# A nanobody against a PemK/MazF family toxin

The target is a PemK/MazF family toxin from a type II toxin-antitoxin system in Bacillales. Its site combines an exposed, aromatic-rich strand with a neighbouring strand and short helix, all contacted by the nanobody's CDR3 loop.

Target sequence: MGLEVGDVYWFEVFYPSTNETERRPVLIYEIEGNNVILASFAAISSSEIEDFDGKYDKWKSPIFMWKEAGLSKESFVKSNCLAQVEESAFLDKDFMGSLTRSDFRNAKRKINEFLDSGDDSW

Starting nanobody: EVQLVESGGGLVQAGGFLRLSCELRGSTFSGLSAAWFRQAPGKEREFVAGMASSTYYSEFVKGRFTISRDNAKSTVYLQMSSLKPEDTAIYFCARAYPFHNTPNIILLDYWGRGTQVTVSS

Predicted structure:
Amino acid sequence: MGLEVGDVYWFEVFYPSTNETERRPVLIYEIEGNNVILASFAAISSSEIEDFDGKYDKWKSPIFMWKEAGLSKESFVKSNCLAQVEESAFLDKDFMGSLTRSDFRNAKRKINEFLDSGDDSW
Amino acid sequence: EVQLVESGGGLVQAGGFLRLSCELRGSTFSGLSAAWFRQAPGKEREFVAGMASSTYYSEFVKGRFTISRDNAKSTVYLQMSSLKPEDTAIYFCARAYPFHNTPNIILLDYWGRGTQVTVSS
Repeated sequence: MGLEVGDVYWFEVFYPSTNETERRPVLIYEIEGNNVILASFAAISSSEIEDFDGKYDKWKSPIFMWKEAGLSKESFVKSNCLAQVEESAFLDKDFMGSLTRSDFRNAKRKINEFLDSGDDSW
Repeated sequence: EVQLVESGGGLVQAGGFLRLSCELRGSTFSGLSAAWFRQAPGKEREFVAGMASSTYYSEFVKGRFTISRDNAKSTVYLQMSSLKPEDTAIYFCARAYPFHNTPNIILLDYWGRGTQVTVSS
């Protein structure tokens, strides 16, 4: 069972601010040997907008075919919110769907721009 | 193969203390990020304490529990004091993967089997 970039999986996540856990989609951005680089998603919601209008908007990459990726509502890839896991972390994870080629290319471009910028707007 | 192994649970009287251990096996790294959760019978699993770039505690345990780590032993500890009967649960640890540039989302994986803590009155 191979992992492919652009695939979306369910992972368990924890939110320290609310002390809650839930399953959330994550995007496979890159696979390097046993290392997998993941990006998170932001849905259109009031809580996501609390990060200030425009401050992080340049790193949000819209997903035009979000239903095809298995997402339940309009979403963005958060191109500045990346995590690294081992490939073995996927052995028991549920596949959700895949971004279209166009949506993944857009997200990858924005992520590469973030990584090249060195911008830590925090 | 990455595994998390909990230990240190047991039976203790109210007001007592325990130290839980969560050992990471099958990986070598200089830093360990992990979180403790607990689940009482018939209830949902709930967060207890976490260690990533910062430490986090649920309001139910703040001031009573302390999370710490020993990187040489690849182990994260949960020091529990002033234990109450409502602390009775199976305690699980999970490896934490914080997202870069956001402390608000932490991925969890490699859940251990858990260790039982029972606090009698």

Every structure and binding outcome here comes from computation rather than experiment. Numbering is sequential along each chain, not an antibody scheme, and residues belong to the nanobody unless marked as the target's. Each variant is built on and compared with the current lead, initially the starting nanobody.

## CDR3 and the target's acidic rim

Problem. Tyr97 hydrogen-bonds to target Glu86, Leu108 pairs backbones with target Glu12, and Tyr110 hydrogen-bonds to target Ser88 and Ala89. If we make Y97F+L108F+Y110W, do we lose affinity?

Solution. Yes, predicted affinity falls sharply, and no reliable pose emerges. Removing two hydroxyls and adding bulk may both matter.

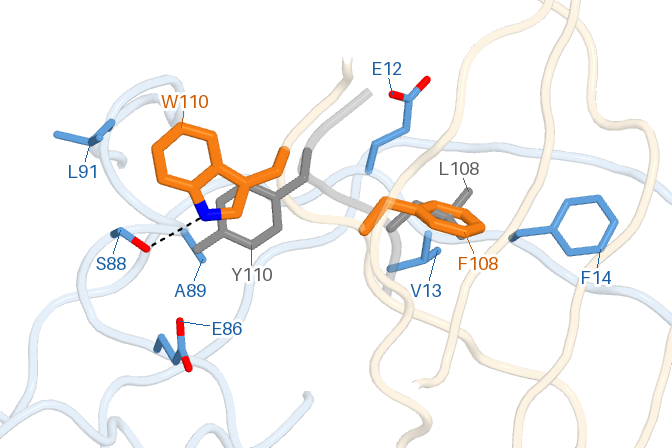
L108F+Y110W near target Glu12, Phe14 and Ser88, with old side chains gray, new ones orange and target residues blue. The close-ups each come from a single predicted structure, whose polar contacts are dashed; the text follows the consensus of the predictions, so the two can differ.

Problem. In CDR2, Ser58 grazes target Asn19 and Glu59 has no steady contact; in CDR3, Leu107 rests on target Phe11. Is S58R+E59D+L107R bad news for binding?

Solution. Yes, predicted binding suffers, and the placement becomes uncertain. Arginine's charge may suit the hydrophobic surface at target Phe11 poorly.

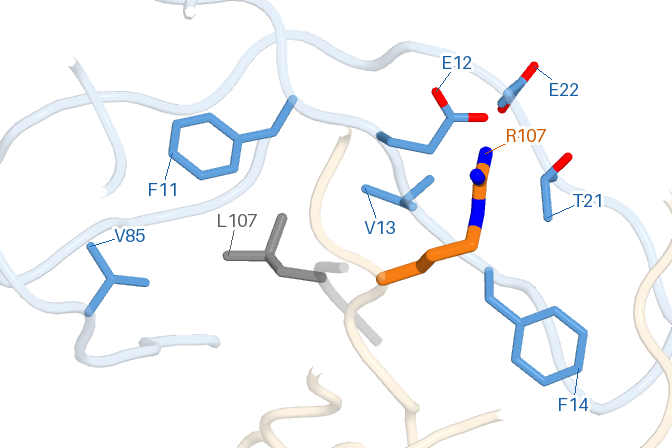
L107R laid onto the current lead's pose, near target Phe11, Val13 and Val85.

Problem. Pro103 makes no lasting contact. Asp109 forms a salt bridge with target Lys93 but lies near negatively charged target Asp92. What happens with P103T+D109E?

Solution. Predicted binding decreases. Glu109 keeps the charge, yet holds target Lys93 only by a backbone hydrogen bond. Arg95 and Tyr97 also lose their bonds to target Glu86, a plausible cost.

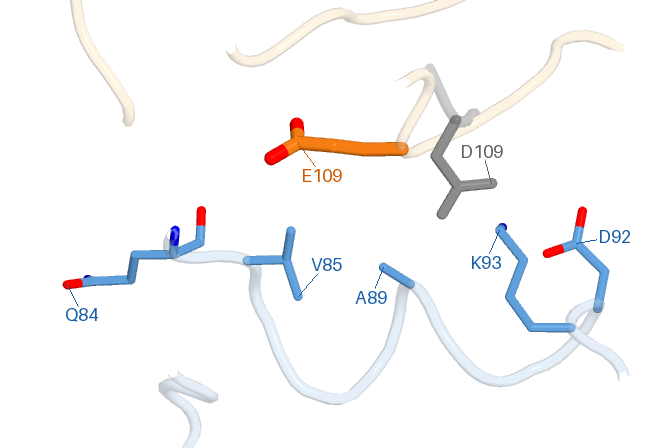
D109E beside target Val85, Asp92 and Lys93.

Problem. Asn104 brushes target Phe14, Tyr15 and Pro16, while Asp109 sits by target Ala89, Asp92 and Lys93. True or false: N104D+D109G would outperform the current lead.

Solution. True, by a wide predicted margin, and it becomes the current lead. Gly109 makes a backbone hydrogen bond to target Lys93, and Tyr97 gains packing on target Ala89. Relieving repulsion from target Asp92 may outweigh the lost salt bridge, though Asp104, still only lightly engaged, could contribute.

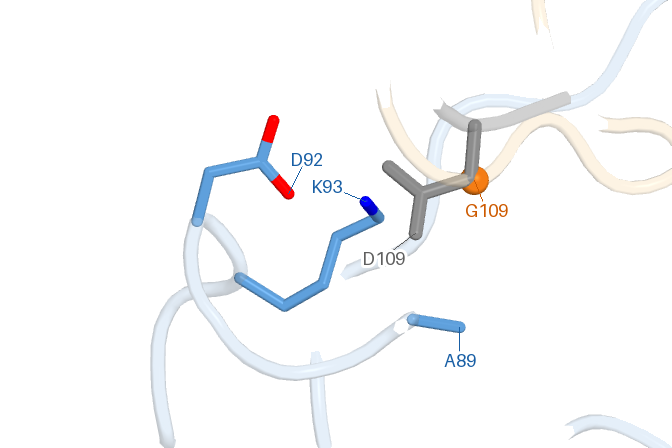
D109G beside target Ala89, Asp92 and Lys93.

## The edge strand and neighbouring surfaces

Problem. Thr102 grazes target Cys81, and Leu108 packs on target Glu12 and Phe14. Verdict on T102P+L108Y?

Solution. Detrimental, by prediction. Tyr108 keeps leucine's contacts and Pro102 loses only a faint one, so contacts hardly explain the drop.

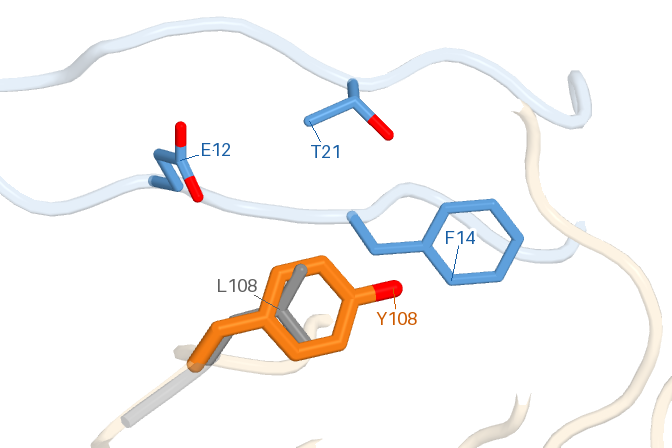
L108Y near target Glu12, Phe14 and Thr21.

Problem. Ile106 pairs backbones with target Phe14 and packs on it and target Pro16. Gly109 bonds to target Lys93. Does I106E+G109W cost affinity?

Solution. Yes, predicted affinity plunges, with no dependable pose. A carboxylate against nonpolar rings and a bulky indole replacing glycine are both plausible causes.

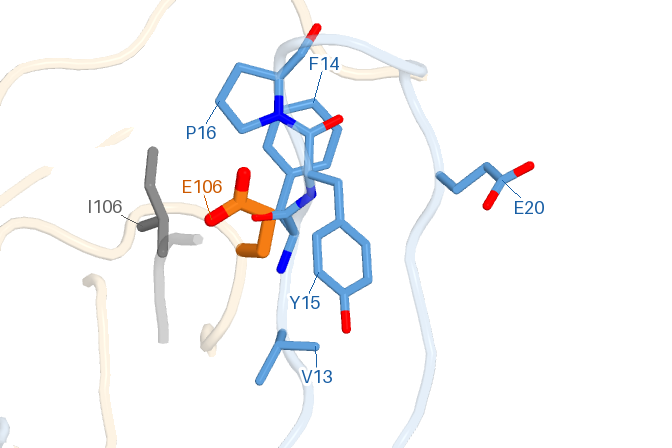
I106E laid onto the current lead's pose, near target Phe14 and Pro16.

Problem. Phe99 packs on target Ser40, Cys81, Leu82 and Ala83; Ile105 on target Val13 and Tyr15; Leu108 on target Glu12 and Phe14. Is F99Y+I105Y+L108M bad news?

Solution. Yes, modelled binding weakens. All three replacements keep the same partners, leaving the reason unclear.

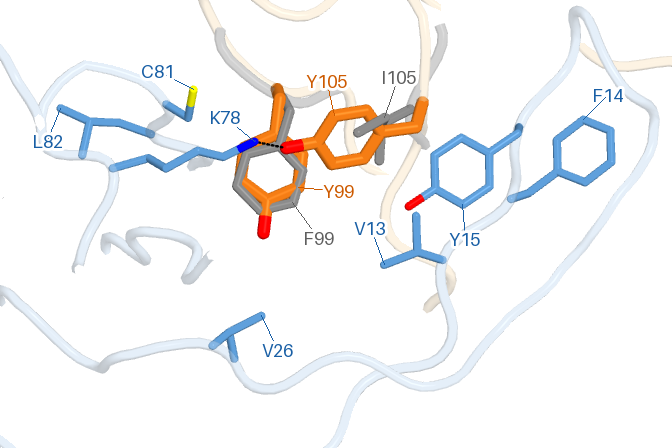
F99Y+I105Y among target Val13, Tyr15, Cys81 and Leu82.

Problem. Tyr56 lies on target Pro16. His100 pairs backbones with target Leu82 and contacts target Phe114, Ser121 and Trp122. What follows from Y56I+H100Y?

Solution. Predicted binding stays about level, and the current lead stands. Ile56 still covers target Pro16, while Tyr100 keeps target Leu82 and Trp122. A new hydrogen bond from Asp104 to target Ser17 may offset the lost contacts.

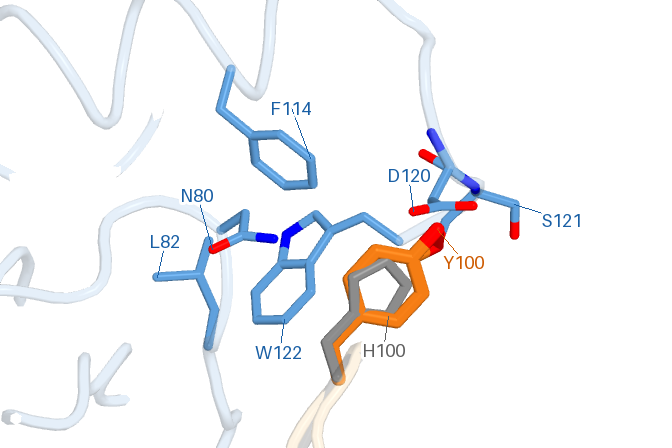
H100Y near target Leu82, Phe114, Ser121 and Trp122.

Problem. Pro98 skims target Leu82 and Ala83, Leu107 meets target Phe11, and Leu108 pairs with target Glu12. True or false: P98L+L107Y+L108K would outperform the current lead.

Solution. False, it is predicted to fall far short. The strand pairing slips by one residue: Tyr107 takes over target Glu12, and Lys108 meets target Phe11 and forms a salt bridge with target Asp94. Lysine may fit that partly hydrophobic spot badly, and CDR1's Phe29 loses target Gln84 and Val85.

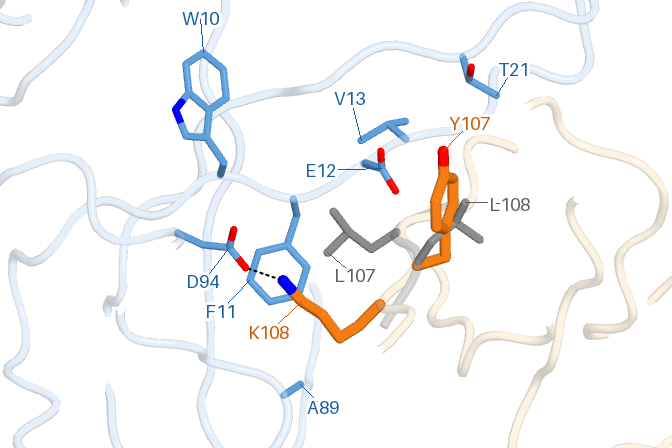
L107Y+L108K near target Phe11, Glu12 and Asp94.

Problem. Tyr56 and Ile106 both pack on target Pro16, Ile106 also covers target Phe14, and Ser58 grazes target Asn19. Verdict on Y56K+S58T+I106A?

Solution. Strongly detrimental in the prediction, which finds no convincing pose. Stripping hydrophobic cover from target Pro16 at two positions is a likely contributor.

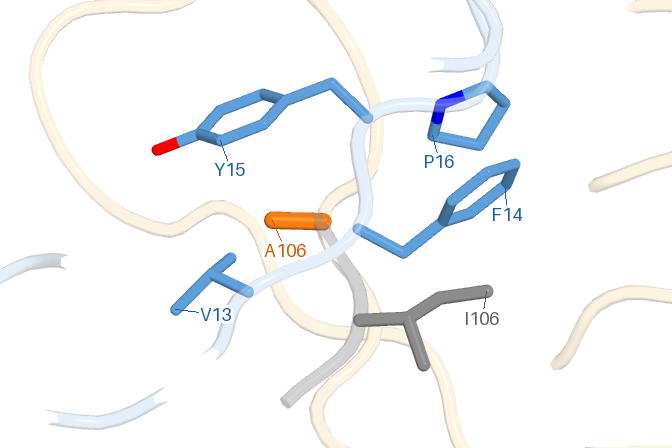
I106A beside target Phe14, Tyr15 and Pro16.

## CDR1, CDR3 and the central face

Problem. Phe29 packs on target Asn35, Gln84, Val85 and Glu86. Asp104 skims target Phe14 through Ser17, and Leu107 touches target Phe11. Do we lose affinity with F29Y+D104E+L107F?

Solution. Yes, computed affinity falls. Phe107 reaches further, to target Val13, Val26, Leu38 and Ala83, while Glu104 remains peripheral. Tyr29 bonds to the backbone of target Gln84 but loses target Asn35 and Val85, perhaps outweighing that extra packing.

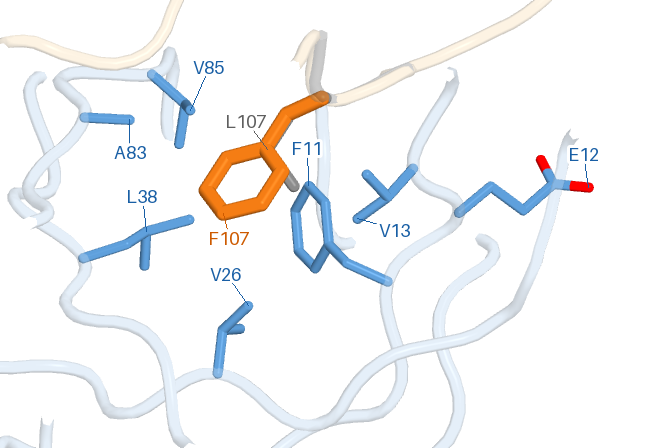
L107F among target Phe11, Val13, Val26, Leu38 and Ala83.

Problem. Ser58 lightly touches target Asn19, Pro98 grazes target Leu82 and Ala83, and Phe99 nestles against target Ser40 and Cys81 through Ala83. Does S58R+P98T+F99Y hurt binding?

Solution. Yes, predicted binding suffers badly. Arg58 hydrogen-bonds to target Asn19, but Tyr99 retains only target Cys81. Since Tyr99 kept all its partners earlier, losing proline's rigidity may be what unsettles the loop.

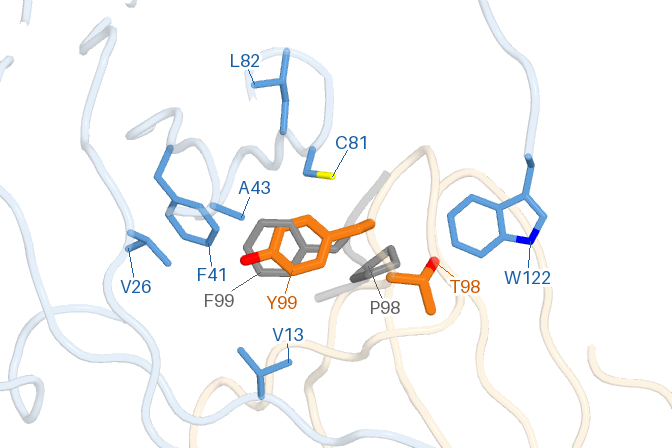
P98T+F99Y near target Cys81, Leu82 and Trp122.

Problem. Phe29 covers target Gln84 through Glu86, while Ile106 and Leu108 pair with target Phe14 and Glu12. What happens with F29Y+I106F+L108H?

Solution. Predicted binding decreases. Both backbone pairings survive, and His108 adds target Val13. Tyr29 again loses target Asn35 and Val85, a possible but unisolated cause.

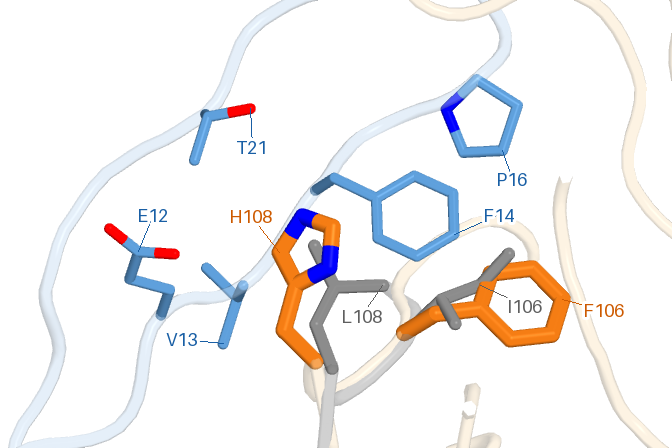
I106F+L108H along target Glu12, Phe14 and Pro16.

Problem. Tyr97 packs on target Val85, Glu86 and Ala89, Asp104 hovers near target Pro16, and Leu108 lies on target Glu12 and Phe14. True or false: Y97S+D104P+L108F would outperform the current lead.

Solution. False, it would greatly underperform, according to the prediction. Pro104 packs on target Pro16 and Phe108 adds target Val13, but Ser97 manages only a hydrogen bond to the backbone of target Gln84. Losing the ring's packing probably matters.

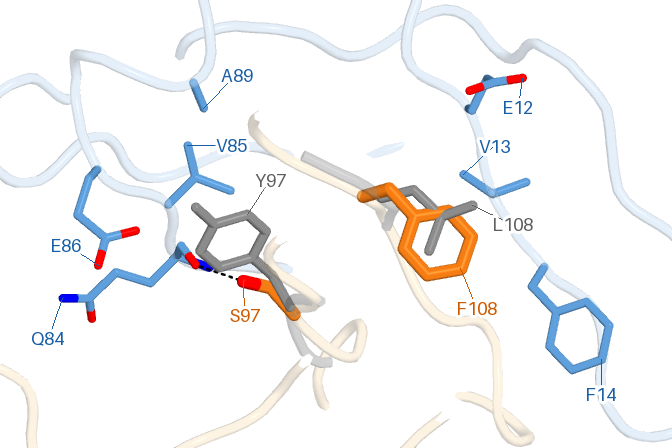
Y97S+L108F near target Phe14, Gln84, Val85 and Glu86.

Problem. Phe99 sits against target Ser40 and Cys81 through Ala83, Asp104 skims target Tyr15 and its neighbours, and Tyr110 contacts target Glu86, Ser88 and Ala89. Verdict on F99Y+D104E+Y110V?

Solution. Beneficial, by prediction, and this becomes the current lead. Tyr99 keeps its partners, Val110 disengages, and Glu104 packs on target Val13 and Tyr15 and forms a salt bridge with target Lys78. The pose shifts, so Ile105 and Leu107 now pair with target Phe14 and Glu12.

Both Tyr99 and Glu104 appeared in weaker variants, so the gain probably depends on the combination, with Val110 perhaps freeing the loop to move.

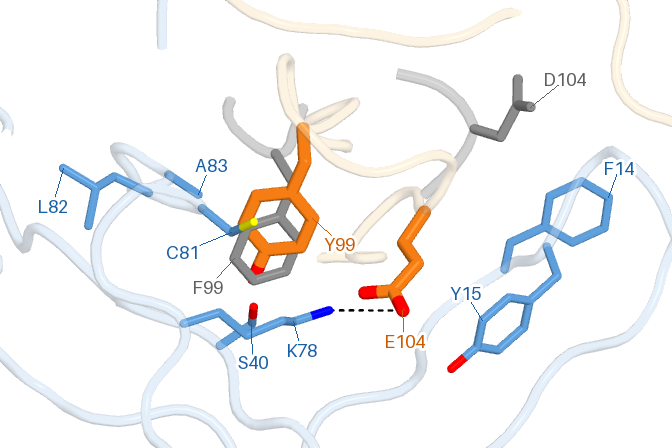
F99Y+D104E near target Tyr15, Lys78, Cys81 and Leu82.

## The target's tail and the strand pairing

Problem. Ser53 grazes target Ser121 and Trp122, His100 packs on both, and Leu107 pairs with target Glu12 and covers target Phe14. Do we lose affinity with S53M+H100L+L107N?

Solution. Yes, predicted affinity drops steeply, without a trustworthy pose. Position 100 loses its ring and position 107 its hydrophobic side chain; either could matter.

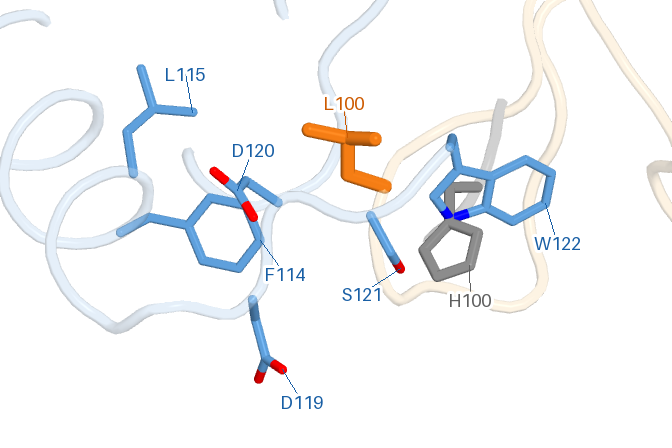
H100L near target Phe114, Ser121 and Trp122.

Problem. Ser30 brushes target Gln84. Ile105 pairs with target Phe14 and packs on target Pro16, while Leu107 pairs with target Glu12. Is S30H+I105D+L107V bad news?

Solution. Yes, modelled binding declines. The pose shifts and both residues lose their pairings, with Asp105 moving to target Tyr15 and Val107 to target Phe11. His30 has no steady contact. Aspartate is probably a poor substitute against nonpolar rings.

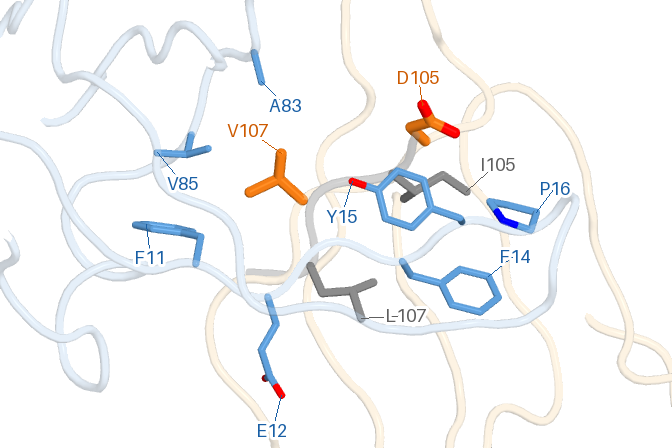
I105D+L107V near target Phe11, Phe14, Tyr15 and Pro16.

Problem. Arg95 and Glu104 form salt bridges with target Glu86 and Lys78 respectively, and Leu108 packs on target Phe11 and Val85. What happens with R95M+E104L+L108I?

Solution. Predicted binding decreases greatly. Met95 loses contact, Leu104 only skims the target, and Ile108 pairs with target Glu12 as the strand slips back. Losing both salt bridges likely contributes.

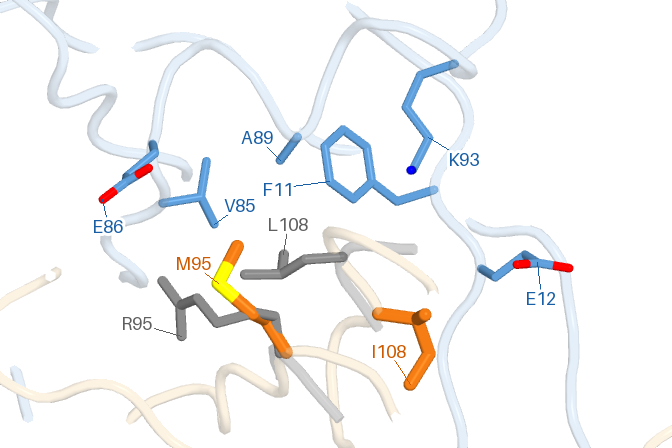
R95M+L108I near target Phe11, Glu12, Val85 and Glu86.

## What this target wants

The best design carries F99Y+N104E+D109G+Y110V. It has a confidently modelled interface and is predicted to bind far better than the start.

Final nanobody: EVQLVESGGGLVQAGGFLRLSCELRGSTFSGLSAAWFRQAPGKEREFVAGMASSTYYSEFVKGRFTISRDNAKSTVYLQMSSLKPEDTAIYFCARAYPYHNTPEIILLGVWGRGTQVTVSS

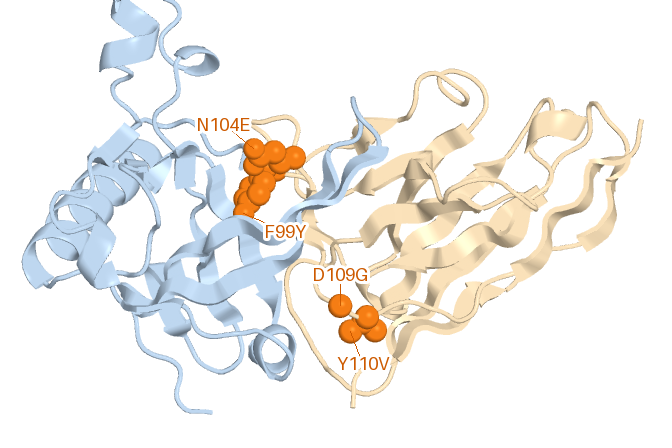
The final complex, with the target pale blue, the nanobody pale orange and side chains that differ from the start as orange spheres.

The predictions favor a CDR3 that pairs backbones with target Glu12 and Phe14, using hydrophobic side chains at 105 through 108 to cover target Phe11, Phe14 and Pro16. Framework Phe37 and Phe47 add to that cover. Aromatic rings suit 97, 99 and 100, facing target Cys81 through Gln84 and Trp122, with Pro98 between them and Phe29 on target Val85.

Charge is favored where it has a partner: Arg95 with target Glu86, and Glu104 with target Lys78. Glycine suits 109, near target Asp92, and 110 needs no steady contact in the final pose.

The predictions discourage charged or polar replacements in the hydrophobic stretch, shrinking Tyr97, replacing Pro98, and an acid or a large ring at 109. Extra contacts alone do not ensure a predicted gain. Because every variant combines replacements, these preferences for individual positions remain inferences.